# Reading a kinase surface through one binder

One phenylalanine gives this site its character. It sits on a helix of the target, an aromatic patch among charged neighbours, and a binder that wants this surface has to deal with both. The target is a kinase from Sporocytophaga, or perhaps one domain of it; kinases transfer phosphate groups from ATP. The binder is a nanobody, a single antibody domain that reaches out with three loops, CDR1, CDR2 and CDR3.

Target sequence: MVIIVSGLPGSGKSFFAEKLSKLIKAKYLSSDIIRKELISNPTYSKEEKEAVYEEMKIRLNSLLSEKTDVILDATFFKDELRKSFCKECAQHKTNCKIIIISASEEDIKHRVSSQRAFSDADYSVYLKMKEQFELPETEFLELDSSKTDINLMLFKAVEYIK

Starting binder sequence: QVQLVESGGGLVQAGGSLRLSCAASGFTSSFSLMHWYRQAPGKEREWVAAISLSDSSTHYADSVKGRFTISRDNAKNTVYLQMNSLKPEDTAVYYCNVEEHRRYNKSYNYWGQGTQVTVSA

A model of the two together, with the target as the first chain:
Amino acid sequence: MVIIVSGLPGSGKSFFAEKLSKLIKAKYLSSDIIRKELISNPTYSKEEKEAVYEEMKIRLNSLLSEKTDVILDATFFKDELRKSFCKECAQHKTNCKIIIISASEEDIKHRVSSQRAFSDADYSVYLKMKEQFELPETEFLELDSSKTDINLMLFKAVEYIK
Amino acid sequence: QVQLVESGGGLVQAGGSLRLSCAASGFTSSFSLMHWYRQAPGKEREWVAAISLSDSSTHYADSVKGRFTISRDNAKNTVYLQMNSLKPEDTAVYYCNVEEHRRYNKSYNYWGQGTQVTVSA
Repeated sequence: MVIIVSGLPGSGKSFFAEKLSKLIKAKYLSSDIIRKELISNPTYSKEEKEAVYEEMKIRLNSLLSEKTDVILDATFFKDELRKSFCKECAQHKTNCKIIIISASEEDIKHRVSSQRAFSDADYSVYLKMKEQFELPETEFLELDSSKTDINLMLFKAVEYIK
Repeated sequence: QVQLVESGGGLVQAGGSLRLSCAASGFTSSFSLMHWYRQAPGKEREWVAAISLSDSSTHYADSVKGRFTISRDNAKNTVYLQMNSLKPEDTAVYYCNVEEHRRYNKSYNYWGQGTQVTVSA
């Protein structure tokens, strides 16, 4: 089974995705980790994002041949991109599930402003991505990290993937 | 239609125990999780425990792990919350909740009216 964990920066997506991967013993693929491995000086350009997702898809295909459960951690803000990854899963007769992590704007502002690695440009990037974020046309689970205890989020995720 | 009726609340001294019950009716196969939530005076409602209607697996908030146990009696269509080693901080109105997963990525929550638990020092 492959689980796409999608969400905007500051949503708590990566924290949730890492905990879920440990809970279900799935392989963890992160766009942030892949970007760091491929690119010395990230610009977050369209071409760079495409290269990162293409590398993620290559690694996913290798894991799919091993029949390994996989968690994909990235923004995945365009539904066409999520669909392309689910198509790879279908070619390997593997289920593809989508979980979207959200948070209130107030919590996101607080989390972003309290991070020394974040700048005004990072918050500006967040706002632009929020405007462009597309909901899936297919079934998905949405979890609100502002309203929901992490253990309940994990429990709901486990129920969803059963 | 879904009906949830809580009972078993009361006054207990710290270190004591109570067992809450939630009598449920009107469920269909789209119902997935039953929960206990609580709301202390002046605070937001918080999640306490959940049980899966499919396999009876359970999860708990960190604040109650090891002290509270959620369980289910399918024959009586009842969910329980066994509360041991109660603390004054556990004082709240306790609510039973059931979650229904509908098509088109909608989740609906149904609530009981609540039962008061008061833990004296």

Residues are numbered sequentially along each chain. The phenylalanine is the target's Phe155, with Lys156, Glu159 and Lys162 close by on the same stretch of chain. In the starting model, the binder's Leu33, Ala50, Ser52 and His59 lie against Phe155. Its Glu99 pairs with the target's Lys156, its Asp55 pairs with Lys162, and its Asn105 meets the target's Phe140, on a separate loop.

The structures are computed, and so is the direction of every binding change: no measurement confirms any of it. At each step, changes are made to the incumbent, the leading design so far, which is replaced only when a variant is predicted to do better.

## CDR2 and the loops beside it

Q: What happens to binding of the target when the binder carries I51Y, S52D, D55N and N105G?

A: Binding probably deteriorates, by a large margin, and the incumbent stays. In the incumbent, Ile51 grazes Phe155, Ser52 touches Phe155 and hydrogen-bonds to Glu159, Asp55 pairs with Lys162, and Asn105 in CDR3 rests on Phe140. With all four changes, the model no longer settles on a reliable placement. One plausible reason is charge: S52D brings a negative group towards the target's Glu159, while D55N gives up the one facing Lys162. The four changes arrive together, so none can be blamed alone.

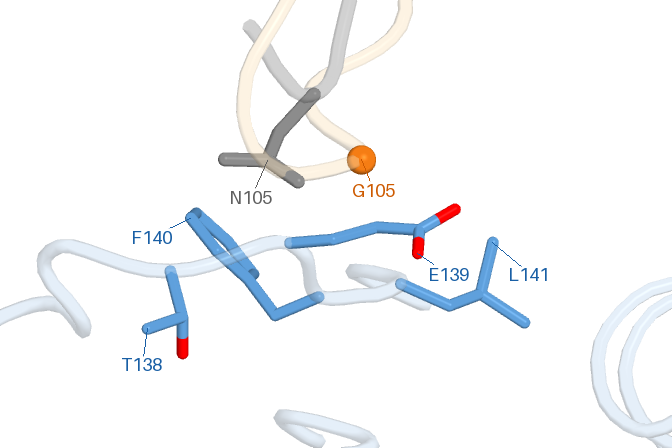
N105G near the target's Thr138, Glu139, Phe140 and Leu141, with the old side chain in gray, the new one in orange and the target's residues in blue. Dashes in these pictures mark polar contacts in a single prediction; the description keeps to bonds found in a majority of the models.

Q: Does the variant with L33Y, A50Y, I51F and S52D gain or lose affinity compared with the incumbent?

A: It loses affinity, according to the prediction, and heavily; the incumbent stays. Leu33, in CDR1, lies against Phe155 and Glu159, and Ala50, in CDR2, also meets Phe155. The variant has no dependable modelled pose, so its new contacts cannot be read. Three of the changes add bulk where the binder already sits close to the helix, and crowding is a reasonable inference. S52D is present again, but the step does not isolate it.

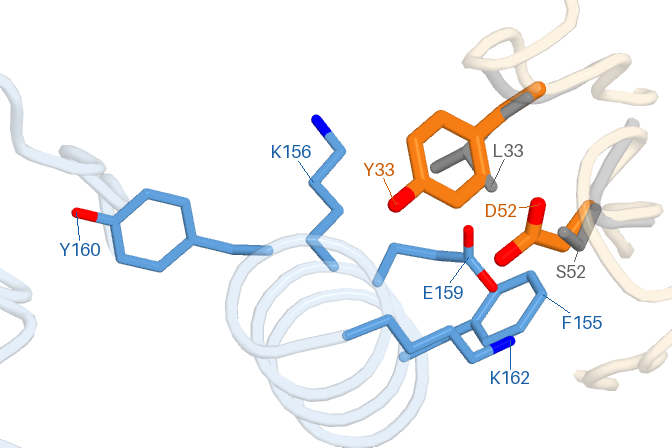
L33Y and S52D, laid onto the earlier design's pose, with the target's Phe155, Lys156, Glu159, Tyr160 and Lys162.

Q: Could S57Y boost the binder's hold on the target?

A: No, it is predicted to weaken that hold, and by a lot, so the incumbent stays. Ser57, in CDR2, only brushes the target's Phe155, Glu159 and Lys162. One might hope that a tyrosine would turn those light touches into firm ones. Instead, the predicted placement becomes unreliable. This is a single change, so the effect belongs to it, and the likeliest reason is size: the space beside Phe155 may not admit so large a ring.

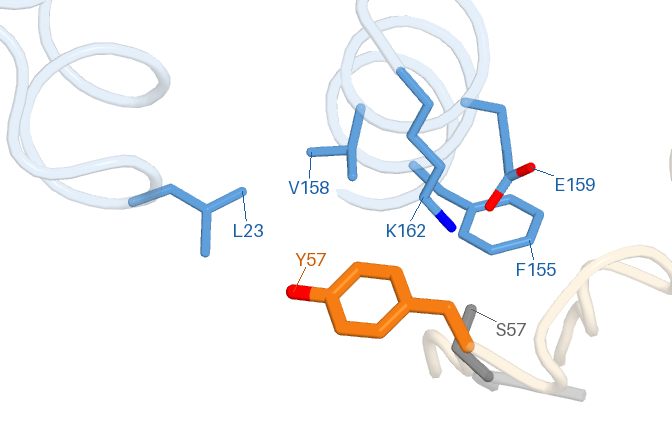
S57Y near the target's Leu23, Phe155, Val158, Glu159 and Lys162.

## From the floor of CDR1 to the edge of CDR3

Q: Would the H35R variant be a stronger or a weaker candidate for binding the target?

A: Weaker, it seems from the modelling, and far weaker; the incumbent stays. His35, in CDR1, rests on the target's Leu152, a nonpolar residue. Arginine is longer and carries a full positive charge, which offers little to a leucine, and that mismatch may be why the model loses its confident placement. Here too the change stands alone.

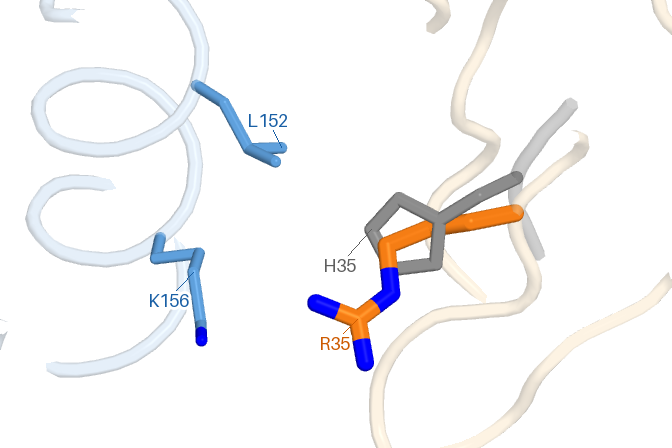
H35R near the target's Leu152 and Lys156.

Q: What happens to binding when the binder carries E99I and N105K?

A: Binding probably deteriorates sharply, and the incumbent stays. Both residues are in CDR3. Glu99 forms a salt bridge with the target's Lys156, and Asn105 lies against Phe140. Isoleucine has no charge to offer Lys156, so losing that pairing probably hurts. The variant has no trustworthy pose, however, and the share owed to N105K remains unknown.

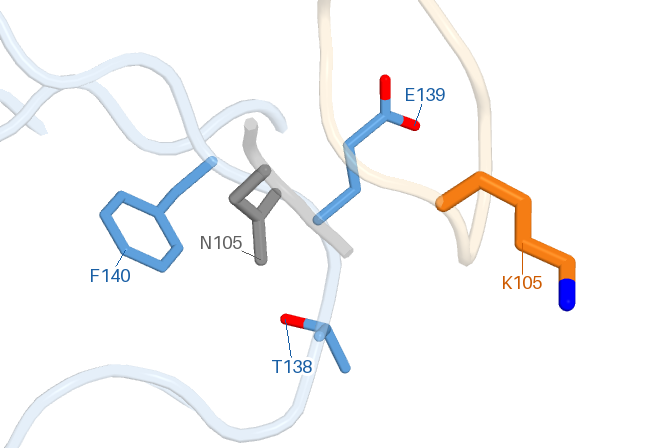
N105K, laid onto the earlier design's pose, with the target's Thr138, Glu139 and Phe140.

Q: Does the variant with L33H and S54W gain or lose affinity compared with the incumbent?

A: A large loss of affinity is predicted, and the incumbent stays. Leu33 sits on Phe155 and Glu159, while Ser54, in CDR2, just reaches Glu159 and Lys162. L33H puts a more polar side chain against the aromatic Phe155, and S54W puts a very large one where a small one had been. Either could disturb the fit. The computed pose is too uncertain to say which does.

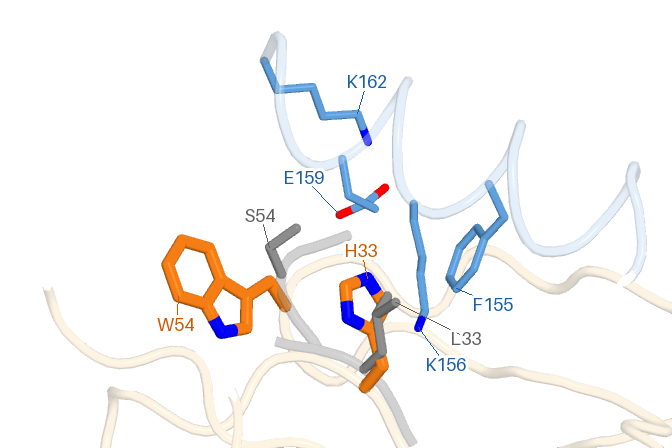
L33H and S54W near the target's Phe155, Lys156, Glu159 and Lys162.

Q: Could A50S together with S57G boost binding?

A: No, binding likely stays level, and the incumbent is kept. Ser50 still lies against Phe155, as Ala50 does. Gly57 keeps a light touch on Phe155 but no longer reaches Glu159 or Lys162. Elsewhere, the binder's Glu99 now also rests against Lys156. Both new residues are small, which probably explains why the fit survives.

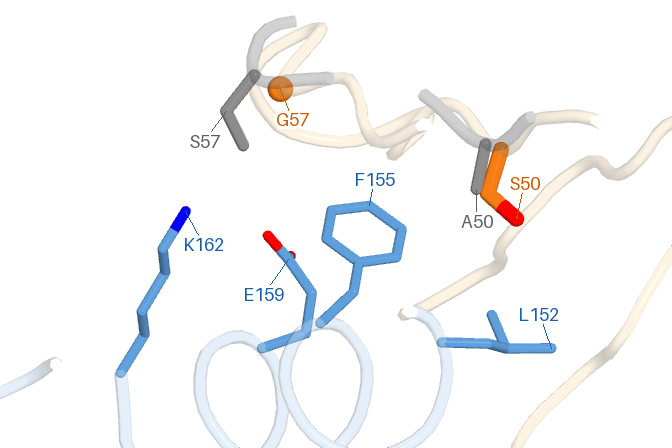
A50S and S57G near the target's Leu152, Phe155, Glu159 and Lys162.

## The CDR3 loop

Q: Would a binder with Y104N and N105G be a stronger or a weaker candidate?

A: Stronger, it seems, by a plain predicted margin, and this variant becomes the incumbent. Tyr104 has no steady contact with the target; Asn104 grazes Phe140. Asn105 gives up its side-chain contact with Phe140, and Gly105 instead forms a backbone-to-backbone hydrogen bond with the target's Glu142. There are gains further off as well: Ser54 hydrogen-bonds to Glu159, Glu99 rests against Lys156, and the side chain of His101 hydrogen-bonds to the backbone of Phe140. Glycine, with no side chain in the way, may let the loop come closer, though the two changes cannot be separated. N105G also appears in the opening step's failed group, so the trouble there may well lie with its companions.

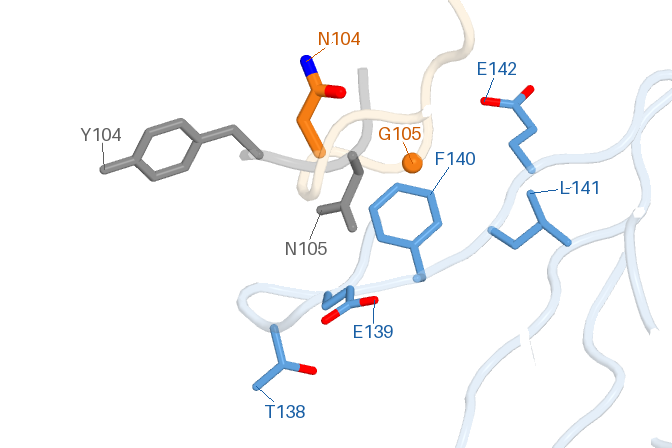
Y104N and N105G near the target's Thr138, Glu139, Phe140, Leu141 and Glu142.

Q: What happens to binding when the new incumbent takes on R103S?

A: Binding probably stays level, so the incumbent stays. Arg103, in CDR3, forms a salt bridge with the target's Glu139. Ser103 has no charge to do so and only skims Thr138, Glu139 and Phe140. Meanwhile the binder's His101 picks up a contact with Tyr160. It may be that this gain offsets the loss, or that the salt bridge is worth little here.

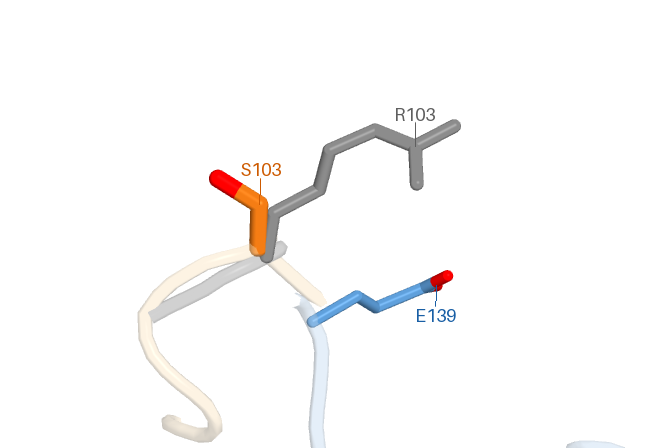
R103S near the target's Glu139.

Q: Does the variant with I51V and E99V gain or lose affinity compared with the incumbent?

A: It is expected to lose a great deal of affinity, and the incumbent stays. Ile51 barely meets Phe155, and valine resembles it closely. Glu99 does more, lying against Lys156 and forming a salt bridge with it, and valine cannot replace that charge. The larger share of the damage therefore probably comes from E99V, but the pair is not split, and the model gives no reliable pose to check.

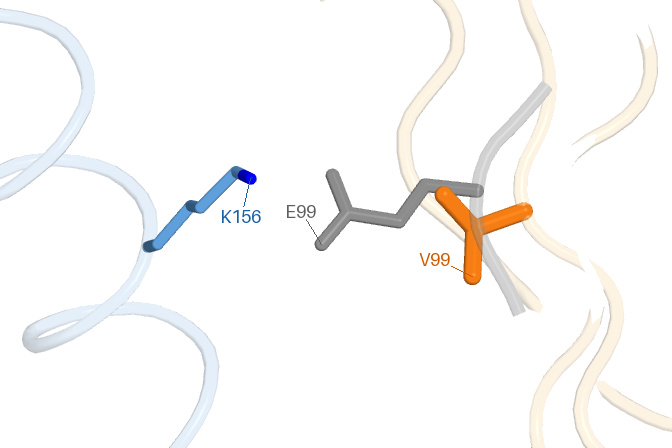
E99V, laid onto the earlier design's pose, with the target's Lys156.

## CDR2 and CDR1 against the helix

Q: Could I51F with S52V boost binding of the target?

A: No, the prediction is for much weaker binding, and the incumbent stays. Ile51 touches Phe155 lightly, and Ser52 hydrogen-bonds to Glu159. Valine cannot make that bond, and both new side chains are bulkier than the old ones, so crowding may contribute. With no settled pose, the contacts do not decide between these explanations.

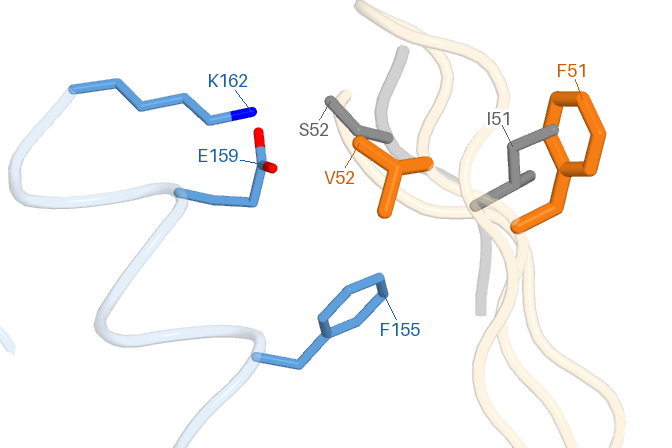
I51F and S52V near the target's Phe155, Glu159 and Lys162.

Q: Would the L33F variant be a stronger or a weaker candidate?

A: Stronger, it seems, and by a large predicted margin; it becomes the incumbent. Phe33 touches the same target residues as Leu33 did: Phe155, Lys156 and Glu159. What differs is the side chain, now a broad aromatic ring, which probably suits Phe155 better. The neighbouring Phe31 also gains contacts with the target's Leu141, Glu159 and Tyr160. There is a cost, as His35 leaves Leu152 and Trp47, in the framework, leaves Asp149 and Asn151, but the prediction favors the exchange.

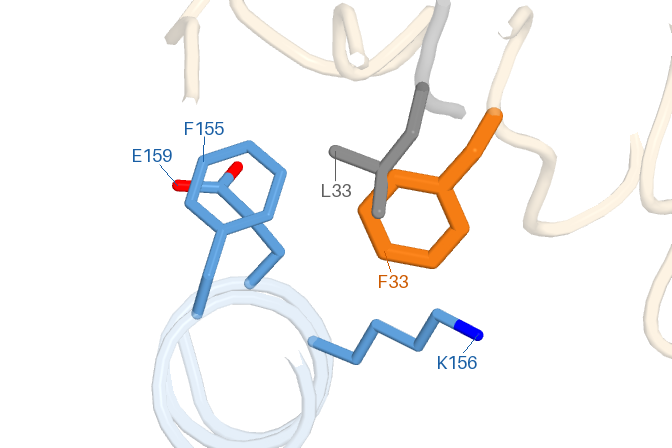
L33F near the target's Phe155, Lys156 and Glu159.

Q: What happens to binding when the binder carries F31Y and H101I?

A: Binding probably deteriorates, by a plain margin, and the incumbent stays. Phe31 touches Leu141, Glu159 and Tyr160; Tyr31 keeps no steady contact at all. Ile101, by contrast, still rests on Leu141, as His101 did. His35, Trp47 and Ala50 regain contacts with Leu152, Asp149 and Phe155, while His59, Glu99 and Arg103 lose some of theirs. The contacts point towards position 31, where tyrosine's added polar group may be unwelcome, but the changes are paired.

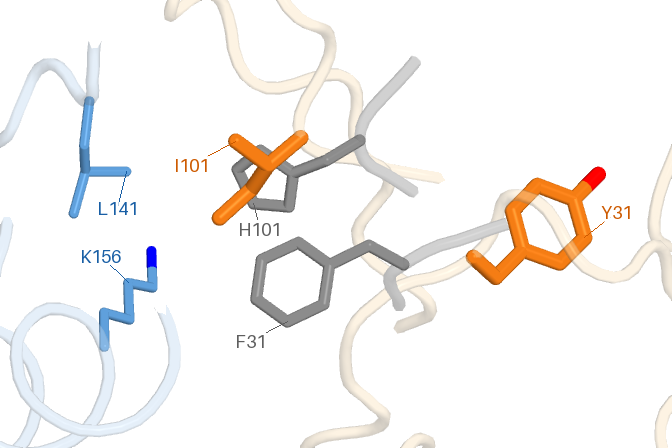
F31Y and H101I, with the old binder laid onto the new pose, near the target's Leu141 and Lys156.

Q: Does the variant with F31Y and D55Q gain or lose affinity compared with the incumbent?

A: It loses affinity, the model suggests, again plainly, and the incumbent stays. Tyr31 only grazes Glu139 and misses the three residues that Phe31 touches. Gln55 still hydrogen-bonds to the target's Lys162 and lies against it, but being neutral it cannot form Asp55's salt bridge. Both losses may matter, and this step does not divide them.

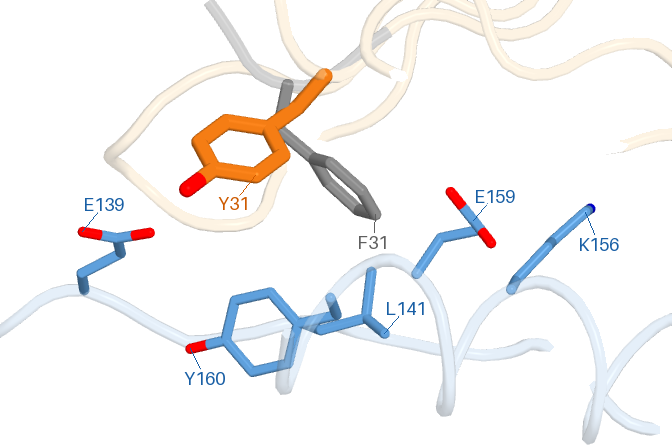
F31Y near the target's Glu139, Leu141, Lys156, Glu159 and Tyr160.

Q: Could F33K boost the binder's hold on the target?

A: No, a weaker hold is predicted, and the drop is large; the incumbent stays. Phe33 lies against Phe155, Lys156 and Glu159. Lysine replaces that ring with a charged chain, a poor match for Phe155, and its charge is the same as that of Lys156. The model loses its confident pose, and this single change is responsible.

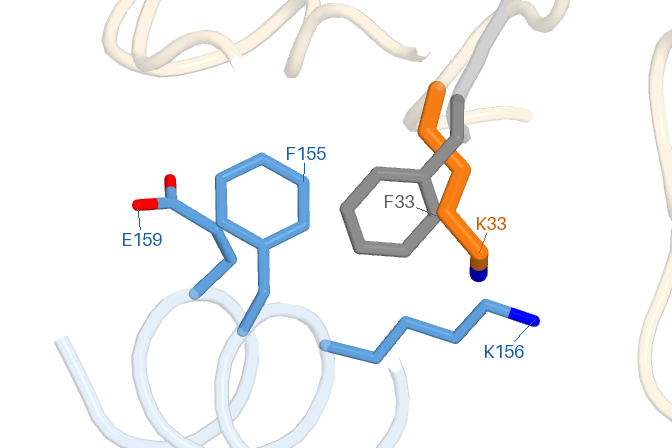
F33K, laid onto the earlier design's pose, with the target's Phe155, Lys156 and Glu159.

## Across CDR2 and CDR3, then back to CDR1

Q: Would a binder with S52A, S57N, N104R and K106R be a stronger or a weaker candidate?

A: Stronger, it seems, by a plain predicted margin, and it becomes the incumbent. Ala52 loses serine's hydrogen bond to Glu159 but still touches that residue. Asn57 keeps both of Ser57's contacts, against Phe155 and by hydrogen bond to Glu159. Arg104 merely brushes Glu137, where Asn104 had grazed Phe140. The clearest gain is at position 106: Lys106 has no steady contact, whereas Arg106 rests on Leu135 and forms a salt bridge with Glu142. Arg103 swaps its side-chain contact with Glu139 for a backbone-to-backbone hydrogen bond, and Phe31 and His101 both leave Leu141. The new salt bridge probably helps, but the credit belongs to the group.

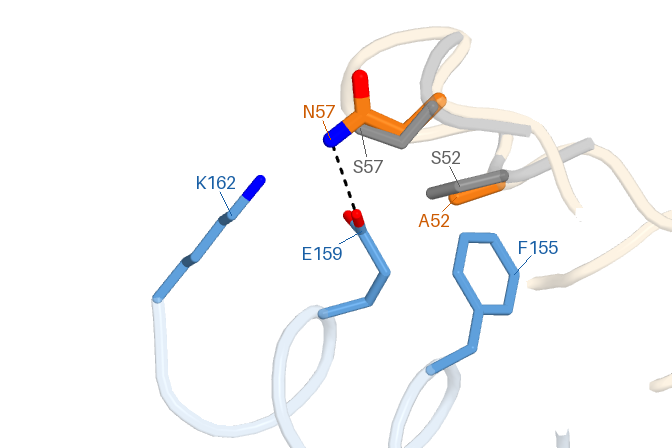
S52A and S57N near the target's Phe155, Glu159 and Lys162.

Q: What happens to binding when the binder carries F33I?

A: Binding probably deteriorates, by a plain margin, and the incumbent stays. Ile33 still touches Phe155 and Lys156 but no longer reaches Glu159. Arg106 gains a contact with Phe140, which evidently does not make up for it in the prediction. Isoleucine is nonpolar like phenylalanine but lacks the ring, so the smaller, non-aromatic surface is the probable reason.

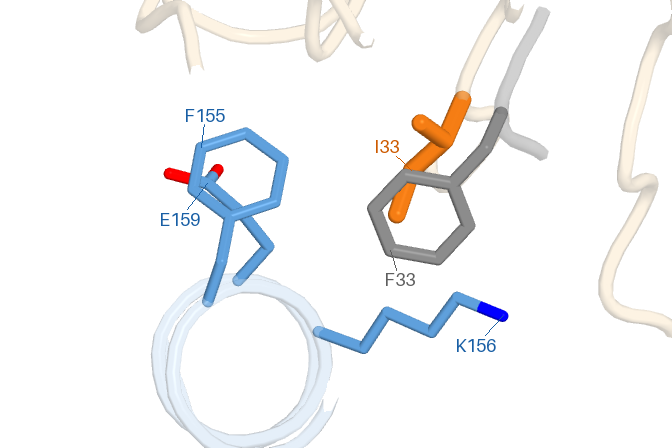
F33I near the target's Phe155, Lys156 and Glu159.

Q: Does the F31V variant gain or lose affinity compared with the incumbent?

A: It is predicted to lose affinity plainly, and the incumbent stays. Phe31 touches Glu159 and Tyr160; Val31 has no steady contact with the target. His101 does gain a hydrogen bond and a packing contact with Glu139, but Glu99 no longer rests against Lys156. Valine is probably too small to cover the ground that phenylalanine does.

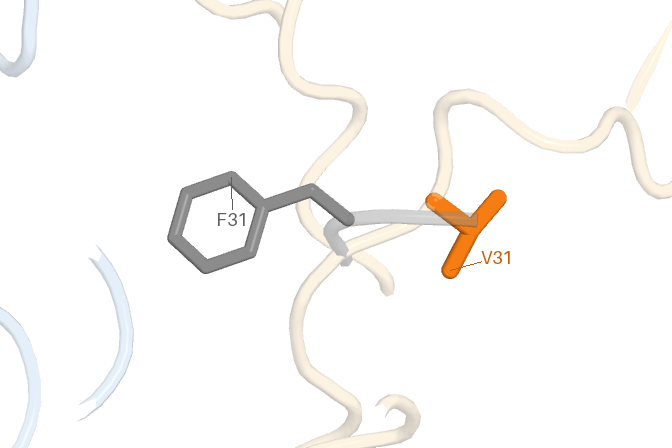
F31V, with the old binder laid onto the new pose; no target residue is close enough to be drawn.

## The whole interface

The last incumbent is therefore the design that gained S52A, S57N, N104R and K106R on top of L33F and N105G. It is predicted to bind far better than the starting design, and its modelled interface is confident.

Final binder sequence: QVQLVESGGGLVQAGGSLRLSCAASGFTSSFSFMHWYRQAPGKEREWVAAIALSDSNTHYADSVKGRFTISRDNAKNTVYLQMNSLKPEDTAVYYCNVEEHRRRGRSYNYWGQGTQVTVSA

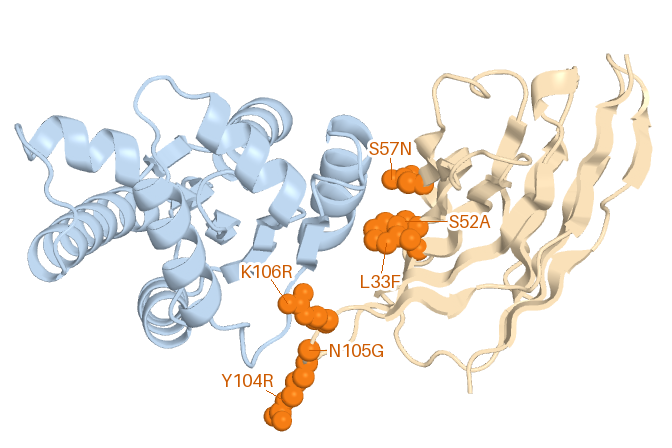
The whole final complex, with the target in pale blue, the binder in pale orange and the side chains that differ from the start as orange spheres.

## What this target wants from a binder

First, the predictions favor an aromatic, nonpolar side chain at position 33, facing Phe155. Phenylalanine is preferred to leucine, isoleucine and lysine in single changes; tyrosine and histidine fail only in company, so they are less clearly excluded. Position 31 also favors phenylalanine, near Glu159 and Tyr160. Valine alone is predicted to be worse, and so is tyrosine in both of its pairings.

Second, CDR2 should stay slim where it meets the helix. Position 57 tolerates glycine or asparagine within groups, but not tyrosine alone. Position 52 accepts alanine within a successful group, while aspartate and valine appear only in failed ones. Bulk at 50, 51 or 54 is also suspect, though never tested alone.

Third, charges should answer charges. Keeping Glu99 opposite Lys156 looks wise, since both nonpolar replacements belong to failed pairs. Asp55 opposite Lys162 looks worth keeping on similar, shared evidence. Arg106 opposite Glu142 is promising, whereas Arg103's salt bridge with Glu139 seems dispensable. At position 35, arginine is best avoided beside Leu152.

Last, glycine at 105 appears to suit the approach to Glu142, although its benefit is seen only alongside a change at 104. These are predicted preferences, and whether the final design really binds is still unknown.